Designing a nanobody against HypC

The target is the bacterial hydrogenase expression/formation protein HypC: MCLAVPGKLIEKKENTGVVELMGVKREVSLILCPSASVNDYVLVHAGFVIDVVDEEAALATIKLLQELEEKNAEHHFAN

The starting nanobody, numbered sequentially along its chain, is: QVQLVESGGGLVQAGDSLRLSCAASGRTFGVVLEGWFRQALGKEREFVAVIFVDDGIKYYTDSVKGRFTISRDNAKNTVYLQMNSLKPEDTAVYYCARIEVDDDEDSGYPTFEIYWGQGTQVTVSS

Predicted structure:
């Protein structure tokens, strides 16, 4: 299942941009949400920005993703 | 190459329903999403509803959530927009759109091609 993932829009060129999440950069299309601006937090699905989201909500979601990643790494090393 | 043909537009009263259809023809591969955009007089074109081909997940612009439903008939290669509880602010030219991954350029960044239909007018009177 592919969920919409939050990230920070760090570059914008016409209908494309770059979104960063936890140090990983992905090129995205802005055709669905052309009003998104650099430094906005956005939701991304299948390479498309679908919405601009509140910064506080985005950071809370990112924190949860980081905590899940840390727990997965601990389990792998414990085995 | 890809041709998109919309139908189903018209003049209706507030509260009425309409169903738009978009039949696609021509050879295509790499289809990422299909959907509907609209452009009201004096405004920029905005997305209304899209469906992603691989997972079937749908997104709607806020002003139509709960009233419009996008659906797809794979056998007919046709996308529909069921528009219920229409309001005067829904008045616009509605465009069917299809977005495909633009071929095998090795530029480091993939590009998307967007194909548009000719548009169908929807007018909602109060």
């Amino acid at each position: 299942m592919c969920l919409a993932v939050p990230g920070k829009l760090i570059e914008k060129k016409e209908n494309t941009g770059v979104v960063e999440l936890m140090g990983v950069k992905r090129e995205v299309s802005l055709i669905l949400c052309p009003s998104a601006s650099v430094n906005d937090y956005v939701l991304v699905h299948a390479g498309f920005v679908i919405d601009v989201v509140d910064e506080e909500a985005a950071l809370a979601t990112i924190k949860l993703l980081q905590e899940l990643e840390e727990k997965n790494a601990e389990h792998h090393f414990a085995n | 190459q890809v041709q998109l043909v919309e139908s189903g537009g018209g003049l209706v009263q507030a509260g009425d329903s309409l169903r738009l259809s978009c039949a696609a023809s021509g050879r295509t591969f790499g289809v990422v999403l299909e959907g509907w955009f609209r452009q009201a007089l004096g405004k920029e074109r905005e997305f209304v509803a899209v469906i992603f081909v691989d997972d079937g997940i749908k997104y709607y612009t806020d002003s139509v959530k709960g009233r419009f439903t996008i659906s797809r008939d794979n056998a007919k290669n046709t996308v529909y927009l069921q528009m219920n509880s229409l309001k005067p602010e829904d008045t616009a030219v509605y465009y069917c759109a299809r977005i495909e991954v633009d071929d095998d350029e090795d530029s480091g960044y993939p590009t998307f091609e967007i194909y548009w239909g000719q548009g169908t007018q929807v007018t909602v009177s109060s």

All structures and binding effects described here are computed, and however believable they seem, none has been measured.

1. Q: In the starting nanobody, our first working design, CDR2 residue Y59 hydrogen-bonds to target H45 and lies against H45 and I50. In CDR3, Y109 touches target E27, and F112 touches target S29 and F48. What does Y59V/Y109F/F112L do? A: Predicted affinity is essentially unchanged, so the working design stays. V59 keeps only I50, F109 still meets E27, and L112 keeps only F48. Neither tyrosine hydroxyl seems essential here.

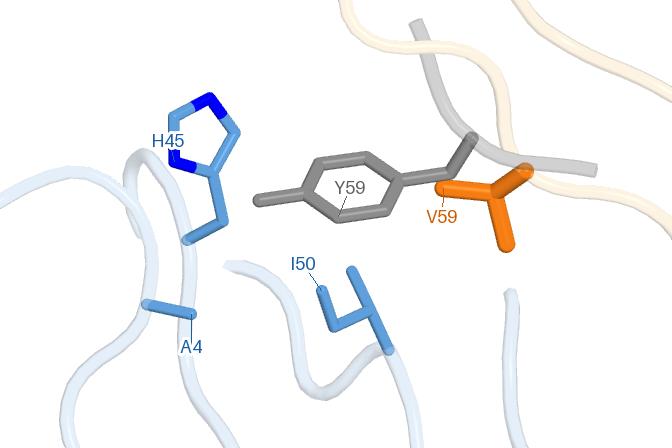
Y59V beside target A4, H45 and I50, with the old side chain gray, the new one orange and target residues blue. Throughout, dashed lines are the polar contacts of just the one model drawn; the discussion ignores those that don't recur across predictions.

2. Q: In CDR2, F52 rests against target H45, A46 and F48, and I57 against H45, while F112 meets target S29 and F48. How does F52W/I57A/F112L fare? A: It underperforms badly in silico, and no reliable binding arrangement emerges. Since L112 was tolerated in mutant 1, suspicion falls on CDR2, where tryptophan may be too bulky or alanine too small.

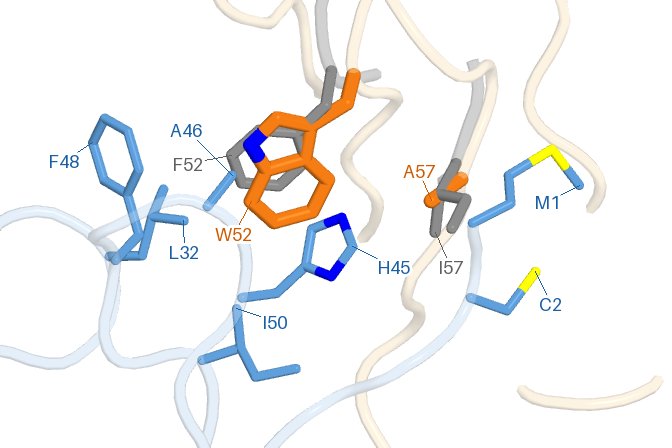
F52W and I57A near target L32, H45, A46, F48 and I50.

3. Q: CDR1 residue L33 contacts target F48, and CDR2 residue D55 hydrogen-bonds to target H45. What follows from L33A/D55G? A: Predicted affinity decreases, and the nanobody's placement becomes uncertain. Alanine offers less hydrophobic surface and glycine has no side chain to form the bond, so either mutation could be responsible.

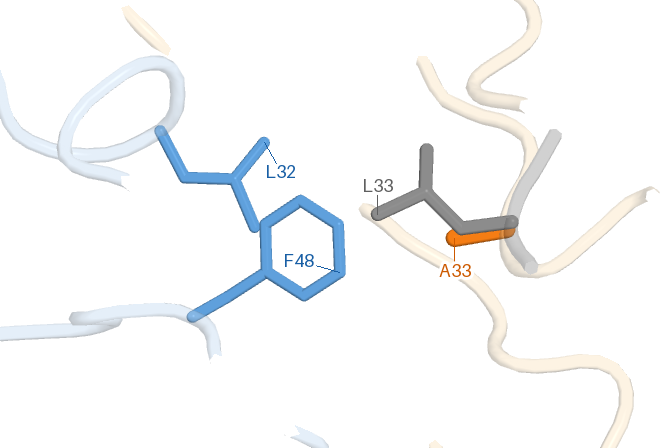
L33A beside target L32 and F48.

4. Q: F52 touches target H45, A46 and F48, whereas CDR3 residue P110 only grazes target E27. What is the effect of F52P/P110L? A: The pair is expected to reduce affinity sharply, and the complex cannot be modelled with confidence. Proline removes an aromatic ring and may distort the CDR2 backbone, though L110 could share the blame.

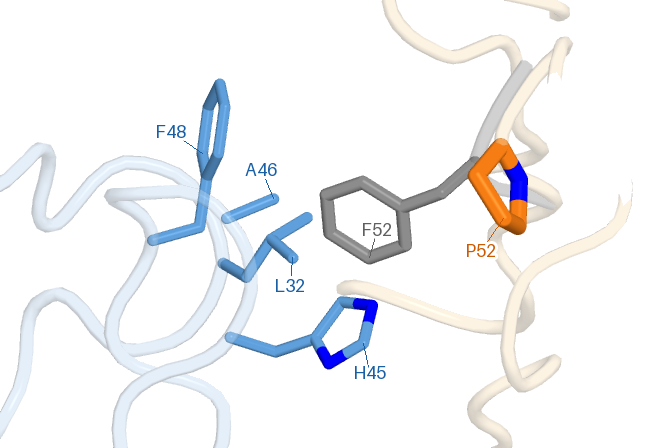
F52P laid onto the earlier design's pose, with target L32, H45, A46 and F48.

5. Q: L33 sits against the ring of target F48. What happens with L33D alone? A: Predicted affinity decreases steeply, leaving no dependable model of the complex. Burying a carboxylate beside a phenyl ring is probably costly. Together with mutant 3, this suggests that position 33 needs a sizeable hydrophobic side chain.

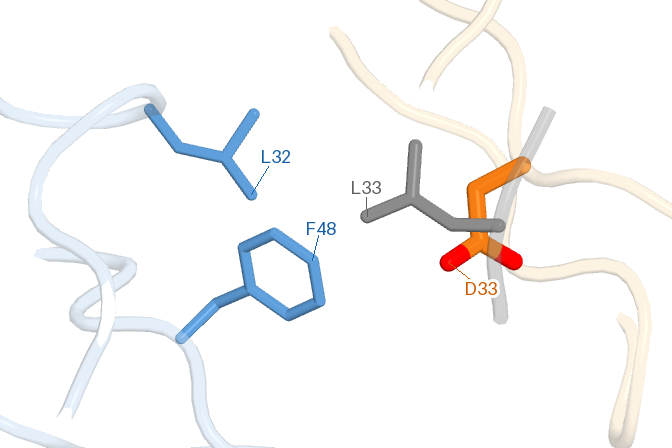
L33D next to target L32 and F48.

6. Q: In CDR3, V101 has no lasting contact with the target, and I114 just brushes target I31. How does V101Q/I114E compare? A: It outperforms the working design in silico and replaces it. E114 now lies against I31, as does nanobody framework residue F37, while Q101 still has no regular partner. Glutamate may offer its methylenes to I31 while keeping its charge in water, but the two mutations were not tested apart.

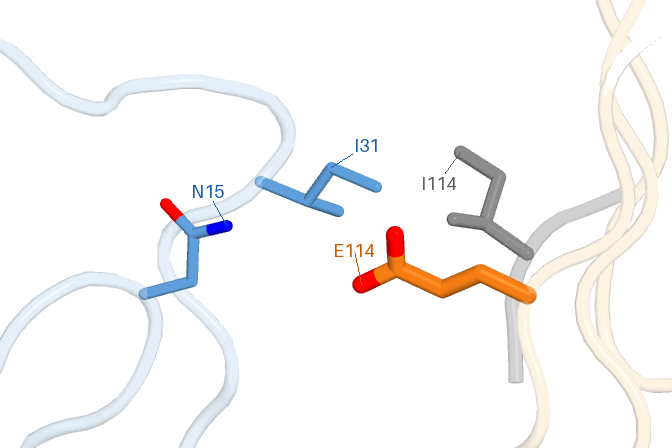
I114E with target N15 and I31.

7. Q: CDR1 residue V32 touches target F48, CDR3 residue I99 touches target I31 and F48, and P110 has no consistent contact. What does V32T/I99V/P110T bring? A: Predicted affinity increases, and this becomes the working design. T32 and V99 keep their predecessors' contacts, while T110 meets target E27 and forms a backbone hydrogen bond with it. Nanobody L33 also gains target L32, and F112 gains target E27 and V28. Removing proline may let CDR3 settle along this target strand, although no single mutation can be credited.

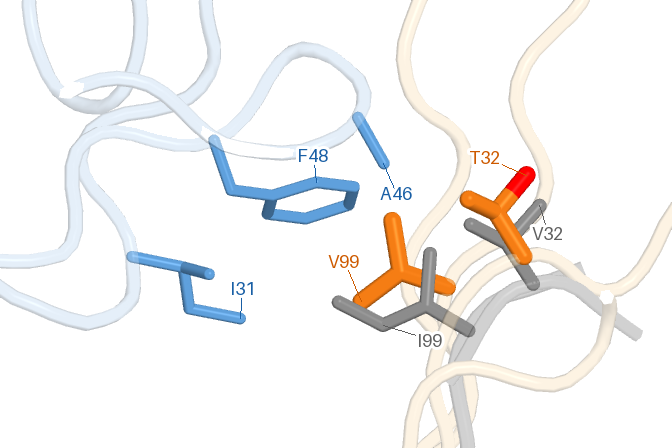
I99V and V32T near target I31, A46 and F48.

8. Q: F112 now spans target E27, V28, S29 and F48. What comes of F112S? A: The mutant underperforms in silico. S112 holds no stable contact, and a hydrogen bond that nanobody E114 makes to target N15 in the working design disappears too. Serine is probably too small to cover the strand and steady this part of CDR3.

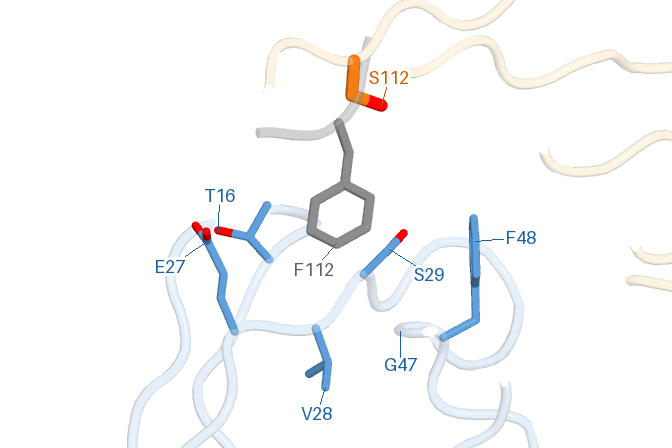
F112S with target E27, V28, S29, G47 and F48.

9. Q: I57 now only skims target H45, CDR3 residue S107 has no regular target contact, and Y109 lies against target E27. What about I57V/S107T/Y109S? A: Predicted affinity holds about level, and the mutations are not kept. V57 meets H45, T107 remains unengaged, and S109 hardly reaches E27. The ring at 109 appears dispensable, unless the other changes offset its loss.

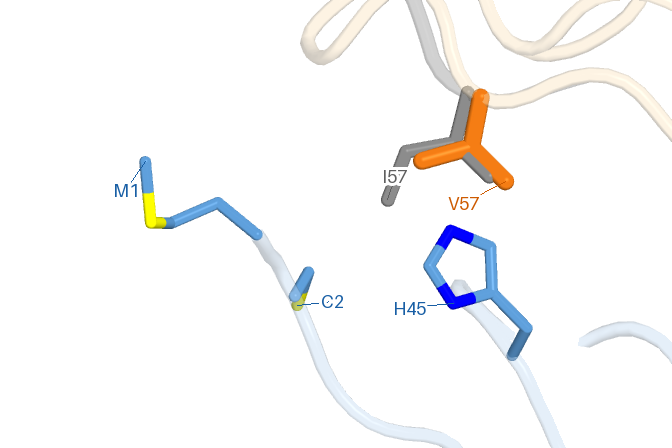
I57V beside target M1, C2 and H45.

10. Q: F52 contacts target H45, A46, F48 and I50, while E114 hydrogen-bonds to target N15 and touches I31. How does F52Y/E114P perform? A: It is expected to reduce affinity. Y52 adds a hydrogen bond to the H45 backbone but loses I50, and P114 keeps I31 but loses the N15 bond. The new bond may not repay the cost of burying a hydroxyl, or proline may strain CDR3.

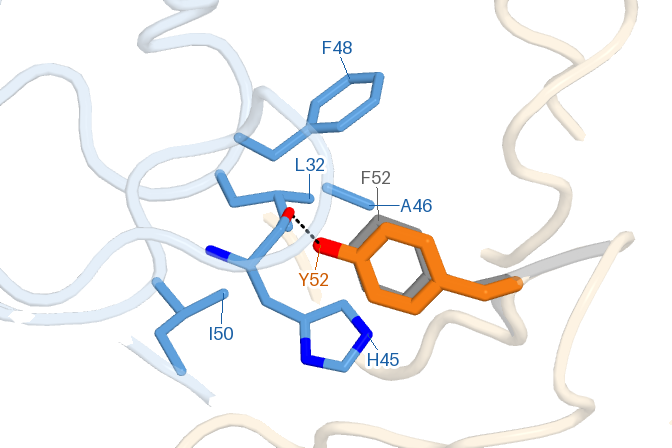
F52Y among target L32, H45, A46, F48 and I50.

11. Q: F52 lies against target H45, A46, F48 and I50, and V99 against target I31 and F48. What does F52D/V99P do? A: Predicted affinity decreases greatly, and no convincing docked structure results. Aspartate brings charge to a largely hydrophobic patch, and proline may bend the base of CDR3. Either could disrupt the contacts around F48.

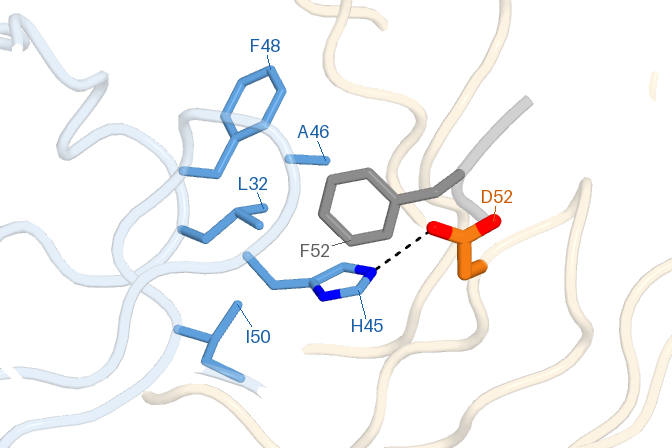
F52D near target L32, H45, A46, F48 and I50.

12. Q: F52 and V99 both meet target F48, with F52 also on H45, A46 and I50, and V99 on I31. F112 covers target E27, V28, S29 and F48. What is the result of F52Y/V99L/F112K? A: This mutant underperforms in silico. Y52 bonds to the H45 backbone but gives up F48 and I50, and L99 keeps both partners. K112 finds no lasting contact, even with acidic E27 nearby, and nanobody T110 and E114 lose their hydrogen bonds. As with serine, losing the ring at 112 may loosen CDR3, though the other mutations could contribute.

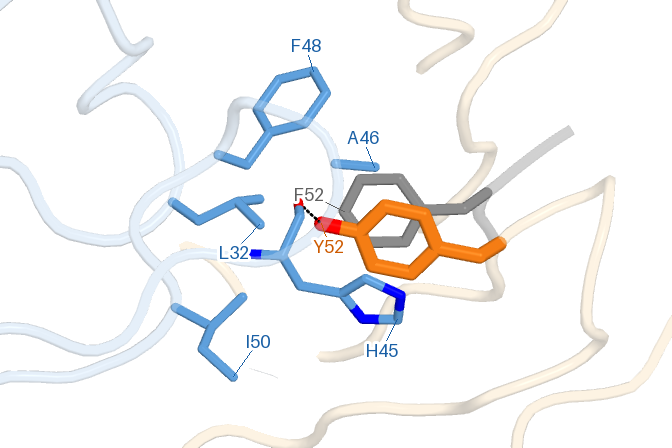
F52Y with target L32, H45, A46, F48 and I50.

13. Q: Y59 rests on target H45 and I50, and E114 bonds to target N15 while touching I31. Where does Y59K/E114L leave the design? A: It performs about equally in silico, so the working design stands. K59 keeps I50 and L114 keeps I31, while the H45 contact and the N15 bond go. That bond looks nonessential, unless a gain elsewhere masks its loss.

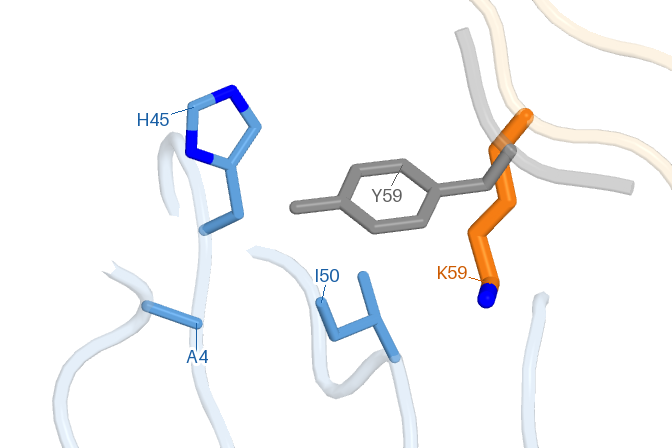
Y59K beside target A4, H45 and I50.

14. Q: CDR2 residue V50 touches target L32. How does V50F change things? A: Predicted affinity decreases. F50 still meets L32, but nanobody F37 loses L32 and Y59 loses target H45. The larger ring probably crowds a site that valine already fills well.

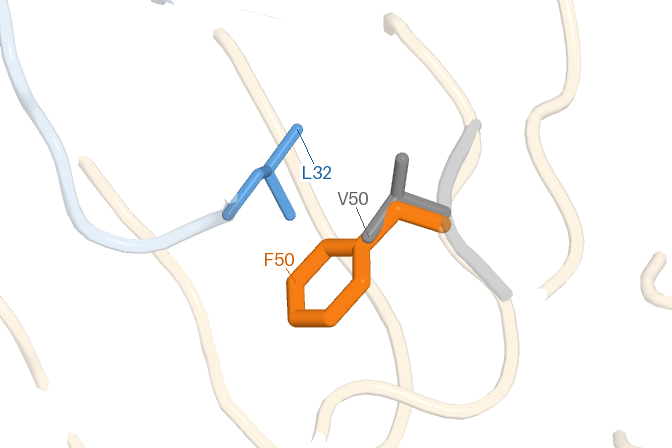
V50F next to target L32.

15. Q: Y59 contacts target H45 and I50. What does Y59R do by itself? A: It is expected to enhance affinity and joins the working design. R59 lies along I50 and hydrogen-bonds to its backbone. Nanobody F52 gains target L32 and loses A46, while F112 loses target F48. Arginine's long stem and hydrogen-donating tip seem to suit this strand, since neither valine nor lysine made that bond in earlier mutants.

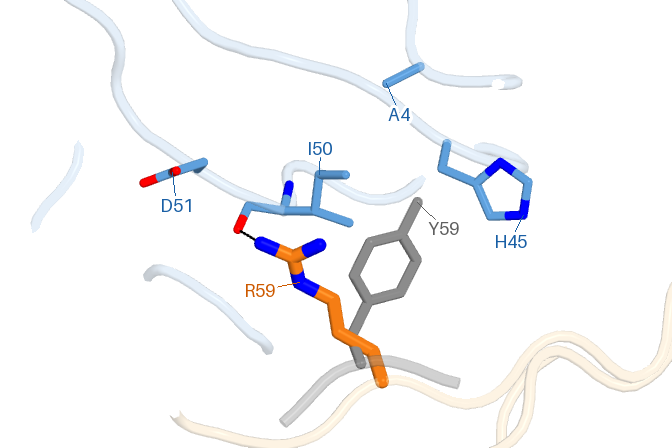
Y59R with target A4, H45, I50 and D51.

16. Q: R59 touches target I50 and bonds to its backbone, and F112 now covers target E27, V28, S29 and G47. How does R59V/F112L fare? A: It underperforms by a wide margin in silico. V59 has no persistent contact, and L112 only grazes target S29 and F48. Nanobody V99, T110 and E114 also lose contacts. Both residues were tolerated in mutant 1, but they now replace an arginine that bonds to the target and a ring that covers more of it, which probably explains the difference.

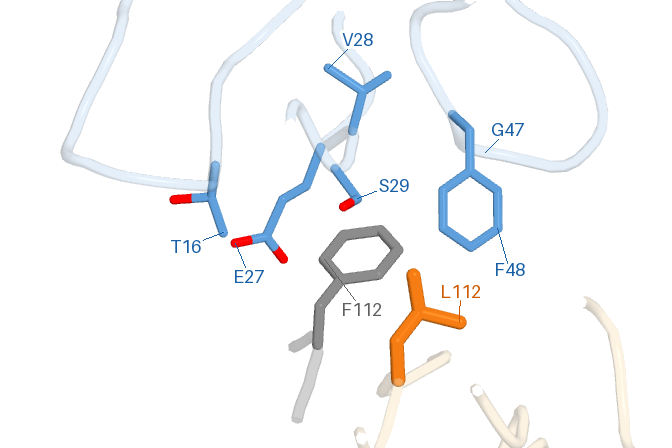
F112L near target E27, V28, S29, G47 and F48.

17. Q: D55 hydrogen-bonds to target H45, R59 bonds to the target I50 backbone, and F112 spans target E27, V28, S29 and G47. What follows from D55S/R59L/F112V? A: A large decrease in affinity is predicted. S55 preserves the H45 bond, but L59 touches I50 without bonding and V112 disengages. Nanobody V99 also loses target I31, and T110 loses E27. The resemblance to mutant 16 points toward positions 59 and 112.

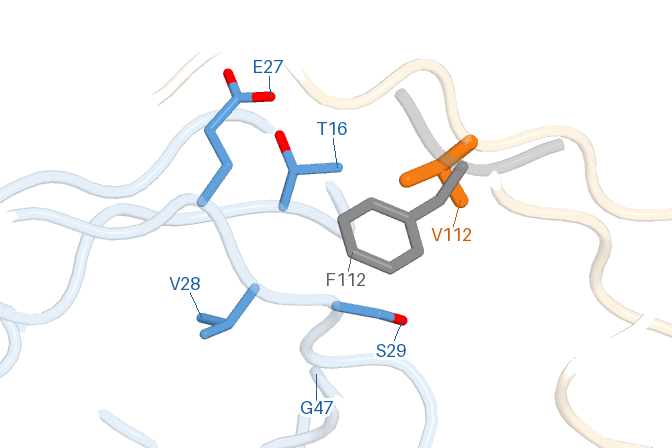
F112V with target T16, E27, V28, S29 and G47.

18. Q: F52 now meets target L32, H45 and F48, while Q101 lightly brushes target A46, G47 and F48. What is the effect of F52Y/Q101E? A: Predicted affinity decreases, so neither mutation is kept. Y52 retains its contacts and adds A46, E101 loses touch with the target, and nanobody F112 loses G47. The contacts do not clearly explain the drop. Every mutant with Y52 has underperformed in silico, though always with other mutations present.

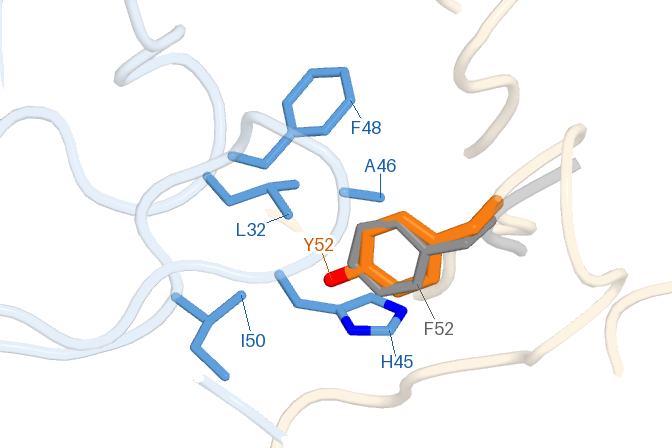
F52Y surrounded by target L32, H45, A46, F48 and I50.

The best design overall is mutant 15, which carries V32T/Y59R/I99V/V101Q/P110T/I114E. It far outperforms the starting nanobody in silico, and its interface is modelled with confidence.

Its sequence is: QVQLVESGGGLVQAGDSLRLSCAASGRTFGVTLEGWFRQALGKEREFVAVIFVDDGIKRYTDSVKGRFTISRDNAKNTVYLQMNSLKPEDTAVYYCARVEQDDDEDSGYTTFEEYWGQGTQVTVSS

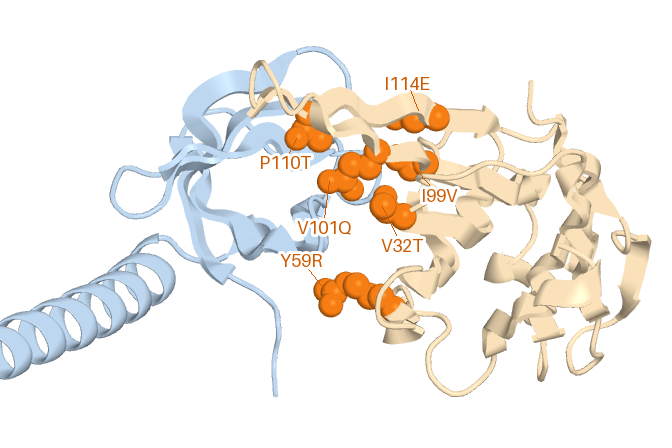
The final complex, with the target pale blue, the nanobody pale orange and side chains that differ from the start as orange spheres.

The predictions favor a binder that covers HypC's I31, L32 and F48 with well-fitted hydrophobic side chains. In this nanobody they are L33, F52, the compact V50 and V99, and framework residues F37, F47 and W116. They also favor phenylalanine at 112, lying across the target strand from E27 to S29. Around this core, the preferred polar contacts are arginine at 59 bonding to the target I50 backbone and a hydrogen-bonding side chain at 55 facing target H45. T110 beside target E27 and E114 beside target N15 and I31 belong to favorable combinations, though their separate contributions are unknown. Positions 57, 107 and 109 look more forgiving.

The predictions argue against negative charge at 33, extra bulk at 50, and giving up R59 or F112 once the surrounding contacts have formed. They also suggest leaving F52 alone, since no mutant that replaced it matched the working design.